# Mutating a nanobody against a gammaproteobacterial acetyltransferase

The target, an acetyltransferase from Gammaproteobacteria: MSFYLRFPSSVRLTRIVILMNVSLSNKLFNFVKKIKPKAIITYRSLVFFSLAKLKYFSNVNFEKKIKIIQRMSIQGEGFITFKEGCVMGVFPSPNFYKGEIYLEARSSTSKINIGRRVFINNNATIISDKSSITIGDDTLIGPNFICFDSNFHPLNPEKRLSDDYSCNPVTIGNNVFIGANVTVLQGVTIGDNSVIGAGLVVCSDIPSNVIVKASSTHECKLIKSI

The starting nanobody, numbered sequentially along its chain: QVQLQESGGGLVQAGGSLRLSCAASGSFFRPLIMGWYRQAPGKQRELVAVIFMGFTDYADSVKGRFTISRDNAKNTVYLQMDSLRPEDTAVYYCNAKGAWNERLEYWGQGTQVTVSS

This is the structural model for those sequences.
């Protein structure tokens, strides 16, 4: 890199050395900025697929290798399947360095099925308790997504600690866009090509080909045993 | 890094058709919004068509004549241009905006479309 000073003096030589050191430091800094996230992604992929090959995770299947950008945790006794071309995490994006995508197929009957070319941003939490969660092809999911196929606890206060609670399949269709901070509750079906606005709690079925925006109305269900 | 490459431009007679293609390199990006812009000599760049998931929109001057479409598996956007007119003569640019960082906007180098009367 060319330097701007032609007439050295003790002050100018000091500036030349400072400018050369700043230029070299900037080049090293830019190189580290490019390599650091790539190195982290490579390490996360290596660890994840090594653990999968050693069957440290129970019952995780891939059609082909997927891209691991954010750290991904797998838990539970159930089945998790990825079709080809999935990307798990985003860089740059919040929580890349410290967060994780958490997938739990809790029960041996539970299933999480992720379709082709699904992109999931950072810090997703997807837990299948006893039923299933299916995400269709080409679906894009924003950061901090939450999806459960279960209420996990009974709504009836007298049965709070029992296993008497709702657990129904969740189906997210093909080519769906889900904004940031969306929660999808048990038993919901989201139709193909639909757009779910940021911050929504989806507690009822969404038709295909619609855009769902924030609303002043909420869908509430009474506890029937009361 | 995402790079966009347009193709399919050329010379065509008025009333003819062309199909533009724009392939995005980089298998890790799924652009949220893709579109086509055009710039005629001495004029400002203008939006022609845009596609967002399953939704499309068009400039009034091309509505009914142009069709935008997208192949997610190939990460490619197309512009089918029918009933071409001399005023459609321009350099056509592909544009893509990322899903999660809207500051990440990518442009192709452009492809010339010339419609002779």
């Amino acid at each position: 890199m060319s330097f701007y000073l032609r007439f050295p003096s003790s002050v100018r030589l000091t500036r030349i050395v400072i400018l050369m050191n700043v230029s070299l430091s900037n080049k090293l800094f830019n190189f580290v900025k490019k390599i650091k996230p790539k190195a982290i992604i490579t390490y996360r992929s290596l660890v994840f697929f090594s653990l999968a090959k050693l069957k440290y995770f129970s019952n995780v299947n891939f059609e082909k290798k997927i891209k691991i950008i954010q750290r991904m945790s797998i838990q539970g006794e159930g089945f998790i399947t990825f079709k080809e071309g999935c990307v798990m995490g985003v860089f740059p994006s919040p929580n890349f360095y410290k967060g994780e995508i958490y997938l739990e197929a809790r029960s041996s009957t539970s299933k999480i099925n992720i379709g082709r070319r699904v992109f999931i941003n950072n810090n997703a939490t997807i837990i299948s308790d006893k039923s299933s969660i299916t995400i269709g092809d080409d679906t894009l999911i924003g950061p901090n997504f939450i999806c459960f196929d279960s209420n996990f606890h009974p709504l009836n206060p007298e049965k709070r600690l029992s296993d008497d609670y709702s657990c129904n399949p969740v189906t997210i269709g093909n080519n769906v866009f889900i904004g940031a901070n969306v929660t999808v509750l048990q038993g919901v079906t989201i139709g193909d090509n639909s757009v779910i606005g940021a911050g929504l709690v989806v507690c009822s079925d969404i038709p295909s080909n619609v855009i769902v925006k924030a609303s002043s109305t909420h869908e509430c269900k009474l506890i029937k045993s009361i | 890094q995402v790079q966009l490459q347009e193709s399919g431009g050329g010379l065509v007679q008025a009333g003819g058709s062309l199909r533009l293609s724009c392939a995005a390199s980089g298998s890790f990006f799924r652009p949220l919004i893709m579109g086509w812009y055009r710039q005629a000599p001495g004029k400002q760049r203008e939006l022609v068509a845009v596609i967002f998931m399953g939704f499309t929109d068009y400039a009034d001057s091309v509505k009914g004549r142009f069709t935008i479409s997208r192949d997610n598996a190939k990460n490619t956007v197309y512009l089918q241009m029918d009933s071409l007119r001399p005023e459609d003569t321009a350099v056509y640019y592909c544009n893509a905006k990322g899903a999660w960082n809207e500051r990440l906007e990518y442009w192709g180098q452009g492809t010339q479309v010339t419609v002779s009367s």

All structures here are computed models, so read every effect on binding as a prediction rather than a measurement.

## 1. Arg30Met + Phe55Thr

With Arg30Met in CDR1 and Phe55Thr in CDR2, predicted affinity is lower than for the starting nanobody, which remains the reference. Arg30 forms a salt bridge with target Asp138 and lies against Phe119 and Leu140, while Phe55 covers target Val195 and Ile211. The mutant cannot be placed reliably, so its contacts are unknown. Losing the charge, the ring or both could be responsible.

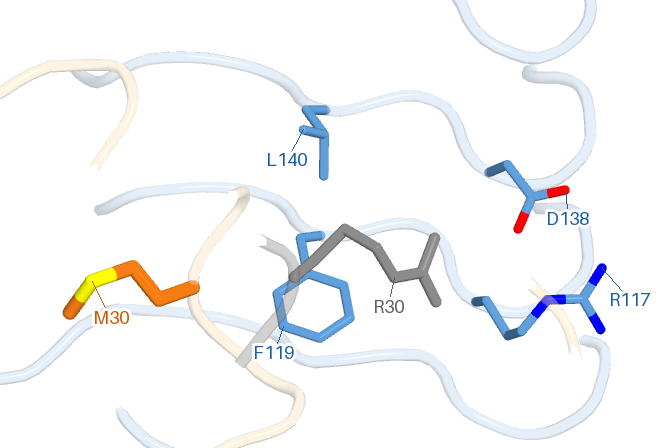
Arg30Met overlaid on the reference pose, with the old side chain gray, the new one orange, and target Arg117, Phe119, Asp138 and Leu140 blue. Here and below, any dashes link polar atoms that lie close in one sampled model; some don't hold up in repeat predictions, and the text doesn't count them.

## 2. Asn101Tyr

Asn101Tyr, in CDR3, is predicted to boost binding. The asparagine only grazes target Pro92, whereas the tyrosine rests against target Pro94, Pro143 and Ala180 and hydrogen bonds to Asn144. Aromatic rings sit well on prolines, which plausibly explains the gain. The pose also shifts: binder Phe28 and Pro31 now meet target Phe119, and binder Arg30 leaves it. This mutant becomes the reference.

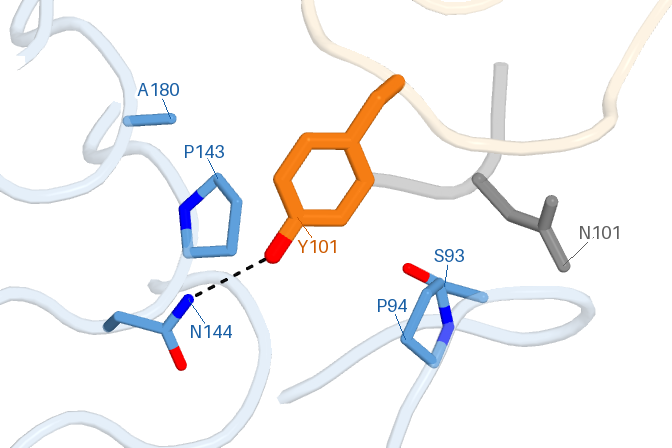
Asn101Tyr, with the old binder overlaid on the new pose, near target Pro94, Pro143, Asn144 and Ala180.

## 3. Phe28Glu + Met53Lys

Computed binding goes down sharply with Phe28Glu in CDR1 and Met53Lys in CDR2. Phe28 covers target Val90 and Phe119, but Glu28 finds no stable partner. Lys53 hydrogen bonds to target Asn175 and the Asp138 backbone, yet lacks the methionine's contact with Phe177. Binder Arg30 also loses its salt bridge. Charges probably suit these nonpolar patches poorly, though the two effects cannot be separated.

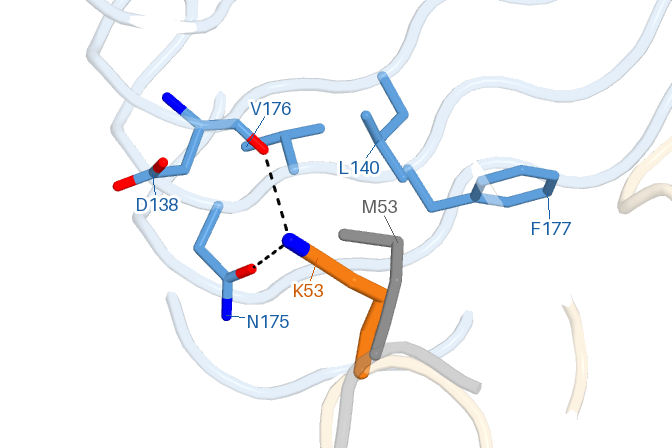
Met53Lys beside target Asp138, Leu140, Asn175 and Phe177.

## 4. Glu102Gln + Leu104Met

The CDR3 mutant Glu102Gln + Leu104Met is a poorer predicted binder. Gln102 keeps the hydrogen bond to target Asn121 but leaves Val90, while Met104 reaches target Val90 as well as Pro92. Between them, binder Arg103 loses its backbone hydrogen bond to Pro92. Even conservative mutations may therefore disturb how this loop sits.

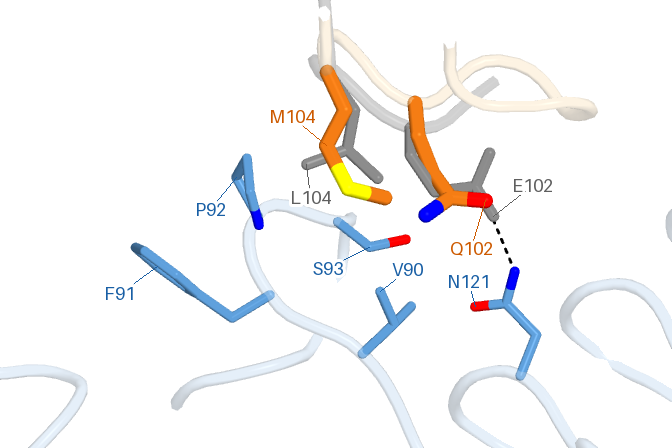
Glu102Gln + Leu104Met with target Val90, Pro92, Ser93 and Asn121.

## 5. Trp100Phe

Predicted binding is reduced by Trp100Phe in CDR3. The tryptophan lies among target Phe119, Leu140, Ile141, Gly142, Pro143, Phe177 and Gly179 and hydrogen bonds to the Ile178 backbone. Phenylalanine, smaller and without a ring NH, loses that bond along with Phe119, Leu140 and Ile141. It seems to fill the site only partly.

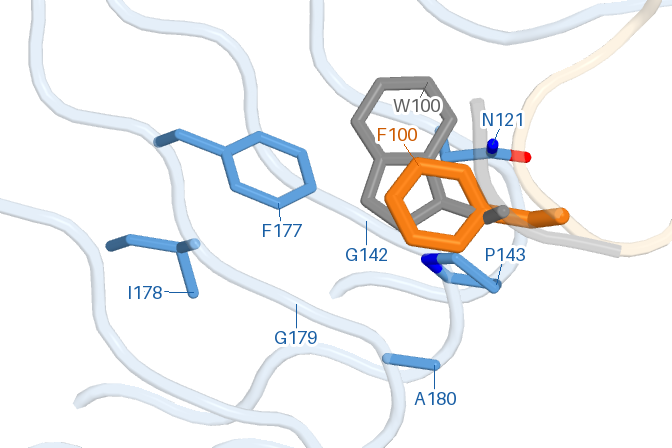
Trp100Phe among target Gly142, Pro143, Phe177, Ile178 and Gly179.

## 6. Pro31Ile + Gly54Glu

Combining Pro31Ile in CDR1 with Gly54Glu in CDR2 gives a better predicted binder. Ile31 contacts target Phe119 as the proline does, and binder Phe28 gains target Ile69. Glu54 brushes target Asn175 and Asn193, where glycine makes no lasting contact. A branched hydrophobic side chain may seat CDR1 better, but neither mutation is tested alone here. Both enter the reference.

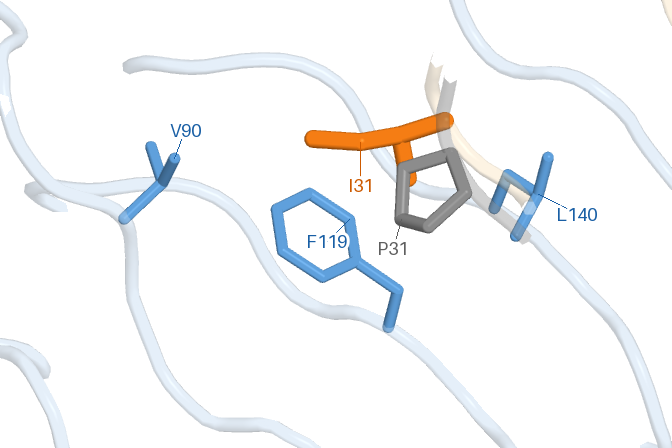
Pro31Ile next to target Val90, Phe119 and Leu140.

## 7. Ile31Gln + Leu104Ala

Predicted affinity is much lower for Ile31Gln + Leu104Ala, in CDR1 and CDR3. The new residues still touch target Phe119 and Pro92, respectively. However, binder Phe28 loses target Val90 and Phe119, and binder Ala99 loses target Phe177. A polar amide on a hydrophobic patch, a shortened side chain at 104, or both may loosen the surrounding interface.

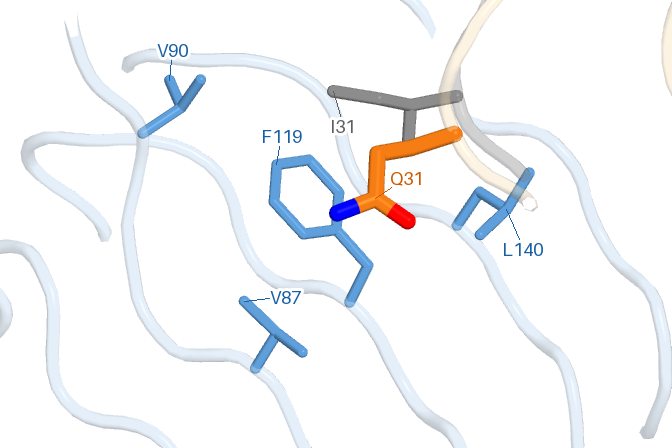
Ile31Gln with target Val87, Val90, Phe119 and Leu140.

## 8. Ile31Ala

On its own, Ile31Ala in CDR1 is predicted to diminish binding. Alanine still reaches target Phe119; elsewhere, binder Ala99 loses target Phe177 and binder Tyr101 regains target Ala180. A methyl group presumably buries less of the Phe119 ring than isoleucine does, so a contact can persist while contributing less.

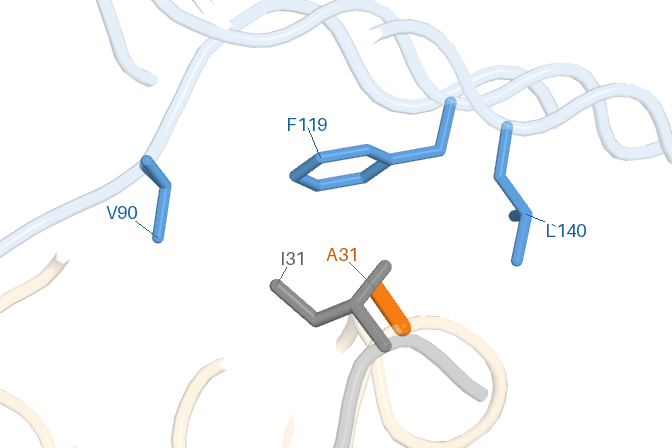
Ile31Ala facing target Val90, Phe119 and Leu140.

## 9. Tyr101Ala

When CDR3 carries Tyr101Ala, computed binding goes down. The tyrosine's close fit against target Pro94 and Pro143 and its hydrogen bond to Asn144 give way to glancing contact with Ser93 and Pro94. Together with mutant 2, this suggests that a small side chain cannot span the two prolines.

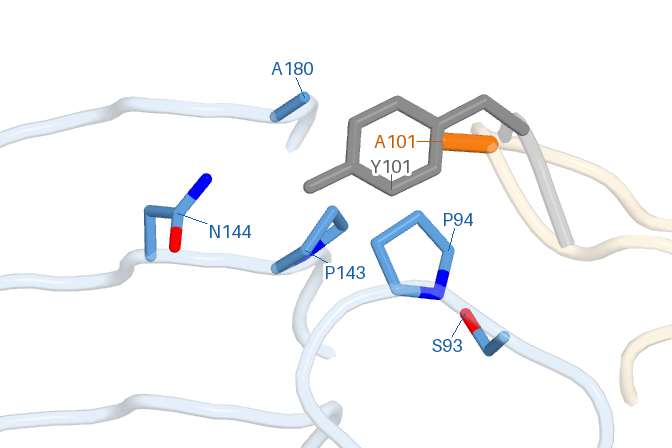
Tyr101Ala near target Ser93, Pro94, Pro143 and Asn144.

## 10. Trp100Phe

Trp100Phe, now made in the reference containing Ile31 and Glu54, greatly reduces predicted binding. Again the smaller ring loses target Phe119, Leu140 and Ile141 and the bond to Ile178. This time binder Phe28 also leaves target Phe119, and binder Ala99 leaves target Phe177. The tryptophan may thus support its neighbours' contacts as well as its own.

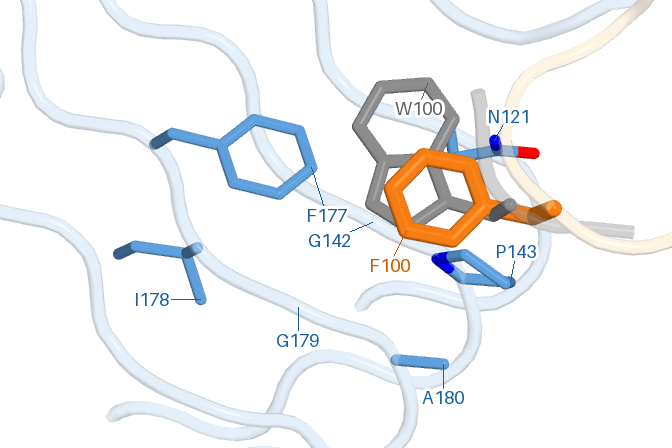
Trp100Phe with target Gly142, Pro143, Phe177 and Ile178.

## 11. Tyr101Ile + Glu102Ile

Tyr101Ile + Glu102Ile, both in CDR3, makes a far poorer predicted binder. Ile101 keeps target Pro94 and Pro143, and Ile102 keeps target Val90 but not Ser93. The hydrogen bonds to target Asn144 and Asn121 disappear, since isoleucine has no polar side-chain atoms. Hydrophobic contact alone appears insufficient along this partly polar stretch.

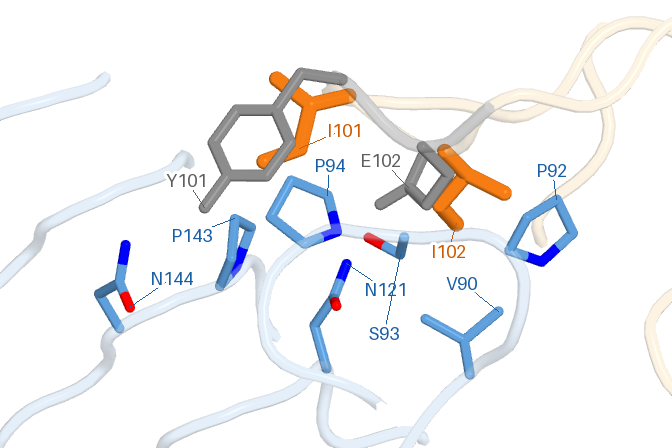
Tyr101Ile + Glu102Ile with target Val90, Pro94, Asn121, Pro143 and Asn144.

## 12. Phe28Tyr + Arg103Gly

Predicted binding is essentially unchanged by Phe28Tyr in CDR1 with Arg103Gly in CDR3. Tyr28 stays on target Val90 and trades Ile69 and Phe119 for a hydrogen bond to the Phe91 backbone. Gly103 preserves the backbone bond to target Pro92, although binder positions 103 and 104 no longer press against that proline. The mutations may each be neutral or may cancel, and neither is adopted here.

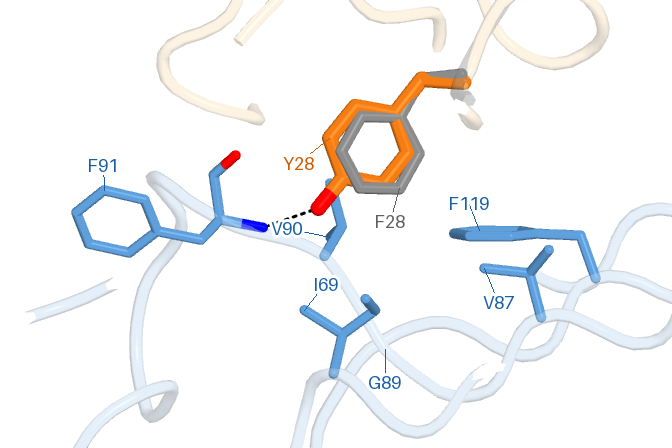
Phe28Tyr among target Ile69, Val90, Phe91 and Phe119.

## 13. Arg30Gly

The CDR1 mutation Arg30Gly is predicted to diminish binding severely. Arginine lies along target Arg117 and Asp138, hydrogen bonds to both backbones and forms a salt bridge with Asp138. Glycine offers none of this and merely skims target Leu140, while binder Phe28 loses target Phe119. Arg30 probably anchors the loop, and glycine's flexibility may add to the cost.

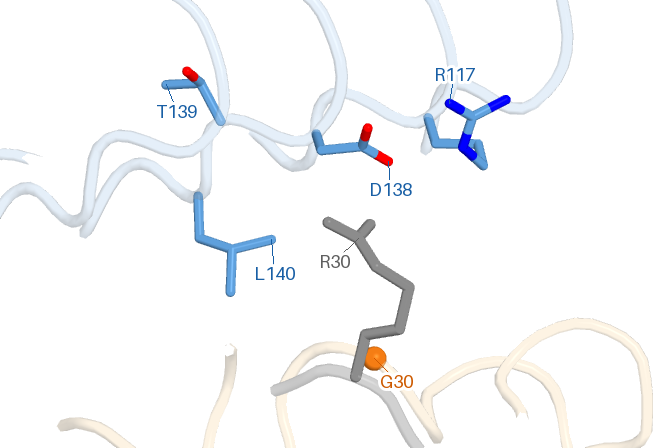
Arg30Gly beside target Arg117, Asp138, Thr139 and Leu140.

## 14. Arg103Lys

With Arg103Lys in CDR3, predicted affinity stays about the same, and the reference keeps arginine. Lysine reproduces both the contact with target Pro92 and the backbone hydrogen bond to it. Glycine also keeps that bond in mutant 12, so the main chain seems to matter more here than the side chain.

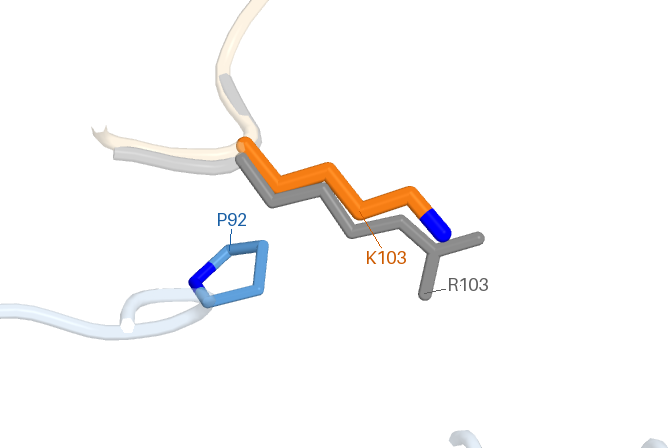
Arg103Lys next to target Pro92.

## 15. Trp100Tyr + Leu104Asn

Computed binding goes down steeply for the CDR3 pair Trp100Tyr + Leu104Asn. No trustworthy arrangement of the complex emerges, so the new contacts cannot be read. Tyrosine may fail to fill the tryptophan's site, much like phenylalanine, and polar asparagine may replace leucine poorly against target Pro92. Their separate shares are unknown.

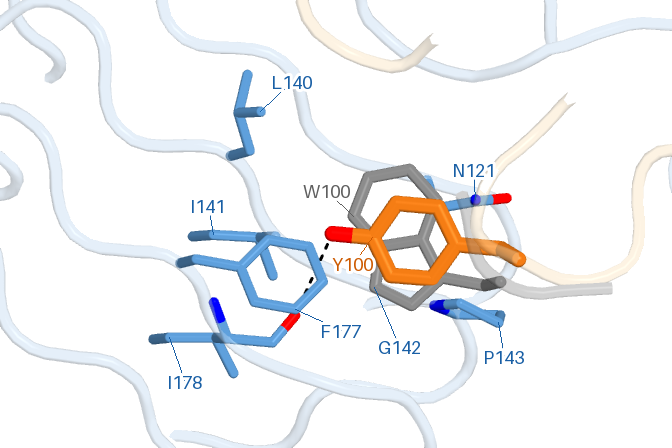
Trp100Tyr with target Leu140, Ile141, Pro143, Phe177 and Ile178.

## 16. Ser27Ile + Phe28Tyr

Predicted affinity is higher with Ser27Ile + Phe28Tyr in CDR1. Ser27 hydrogen bonds to target Lys67, whereas Ile27 rests on target Ile69. Tyr28 again gives up target Ile69 and Phe119 and bonds to the Phe91 backbone. Ile27 may cover the nonpolar surface that Tyr28 vacates, a compensation absent from mutant 12, but Ser27Ile is not tested alone. The pair joins the reference.

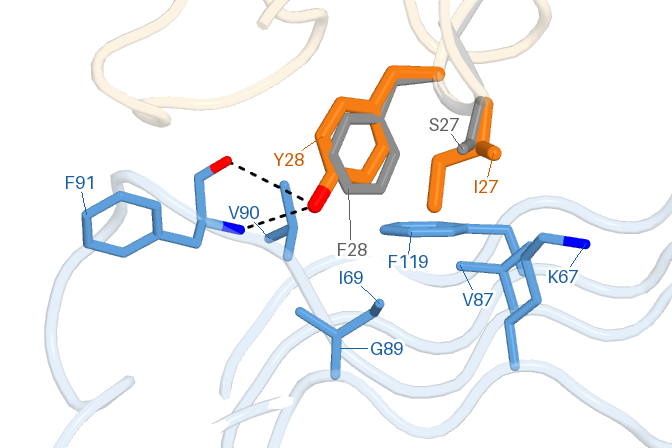
Ser27Ile + Phe28Tyr with target Lys67, Ile69, Val90, Phe91 and Phe119.

## 17. Ile31Leu

Ile31Leu, in CDR1, yields a poorer predicted binder, so isoleucine stays. Both isomers lie against target Phe119, and the contacts do not explain the difference. Isoleucine's branching closer to the backbone may simply fit this loop better.

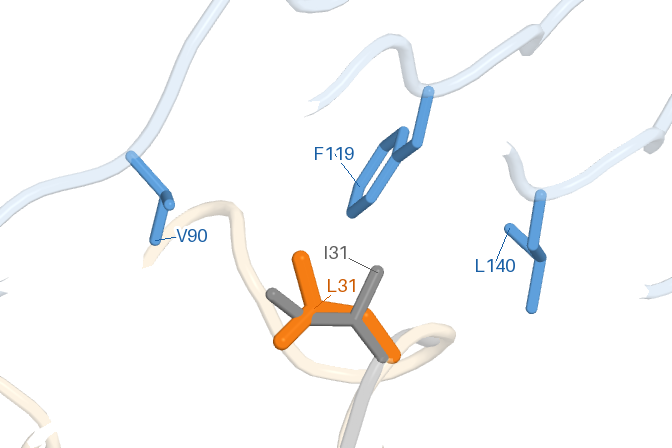
Ile31Leu near target Val90, Phe119 and Leu140.

## What the target asks of a binder

The best design overall is mutant 16, which carries Ser27Ile + Phe28Tyr + Pro31Ile + Gly54Glu + Asn101Tyr. Its predicted binding is greatly improved over the start, and its interface is modelled with confidence.

Its sequence: QVQLQESGGGLVQAGGSLRLSCAASGIYFRILIMGWYRQAPGKQRELVAVIFMEFTDYADSVKGRFTISRDNAKNTVYLQMDSLRPEDTAVYYCNAKGAWYERLEYWGQGTQVTVSS

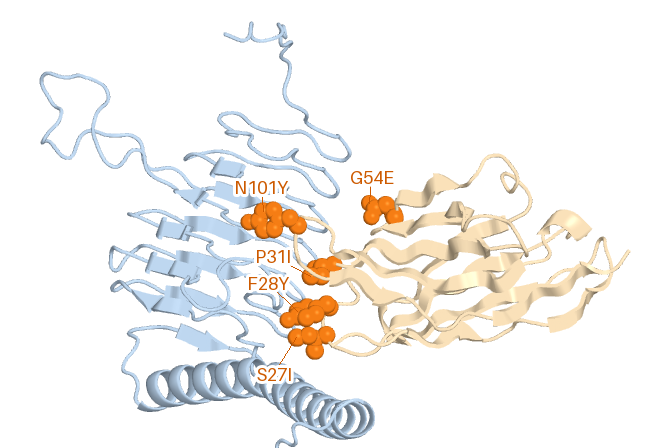
The whole final complex, with the target pale blue, the binder pale orange and the side chains that differ from the start as orange spheres.

In CDR3, the predictions favor tryptophan at 100, filling the site between target Leu140, Pro143 and Phe177 and bonding to the Ile178 backbone. They favor tyrosine at 101, with a ring for target Pro94 and Pro143 and a hydrogen bond to Asn144. Binder Glu102, bonded to target Asn121, and Leu104, against target Pro92, look worth keeping, although they are changed only in double mutants. Position 103 appears tolerant as long as its backbone bond survives.

In CDR1, the predictions favor arginine at 30 for target Asp138, isoleucine at 31 for target Phe119, and the Ile27 and Tyr28 pair for target Ile69, Val90 and Phe91. In CDR2, Phe52, Met53 and Phe55 cover the nonpolar surface of target Leu140, Phe177 and Val195, and binder Glu54 hydrogen bonds to target Asn175 in the final model. None of these CDR2 positions is tested singly.

The predictions argue against smaller rings at 100, stripping the side chain from 30 or 101, and replacing Ile31 even with leucine. The double mutants also caution against putting charged or polar groups on the nonpolar patches, and against exchanging the hydrogen-bonding side chains of CDR3 for purely hydrophobic ones.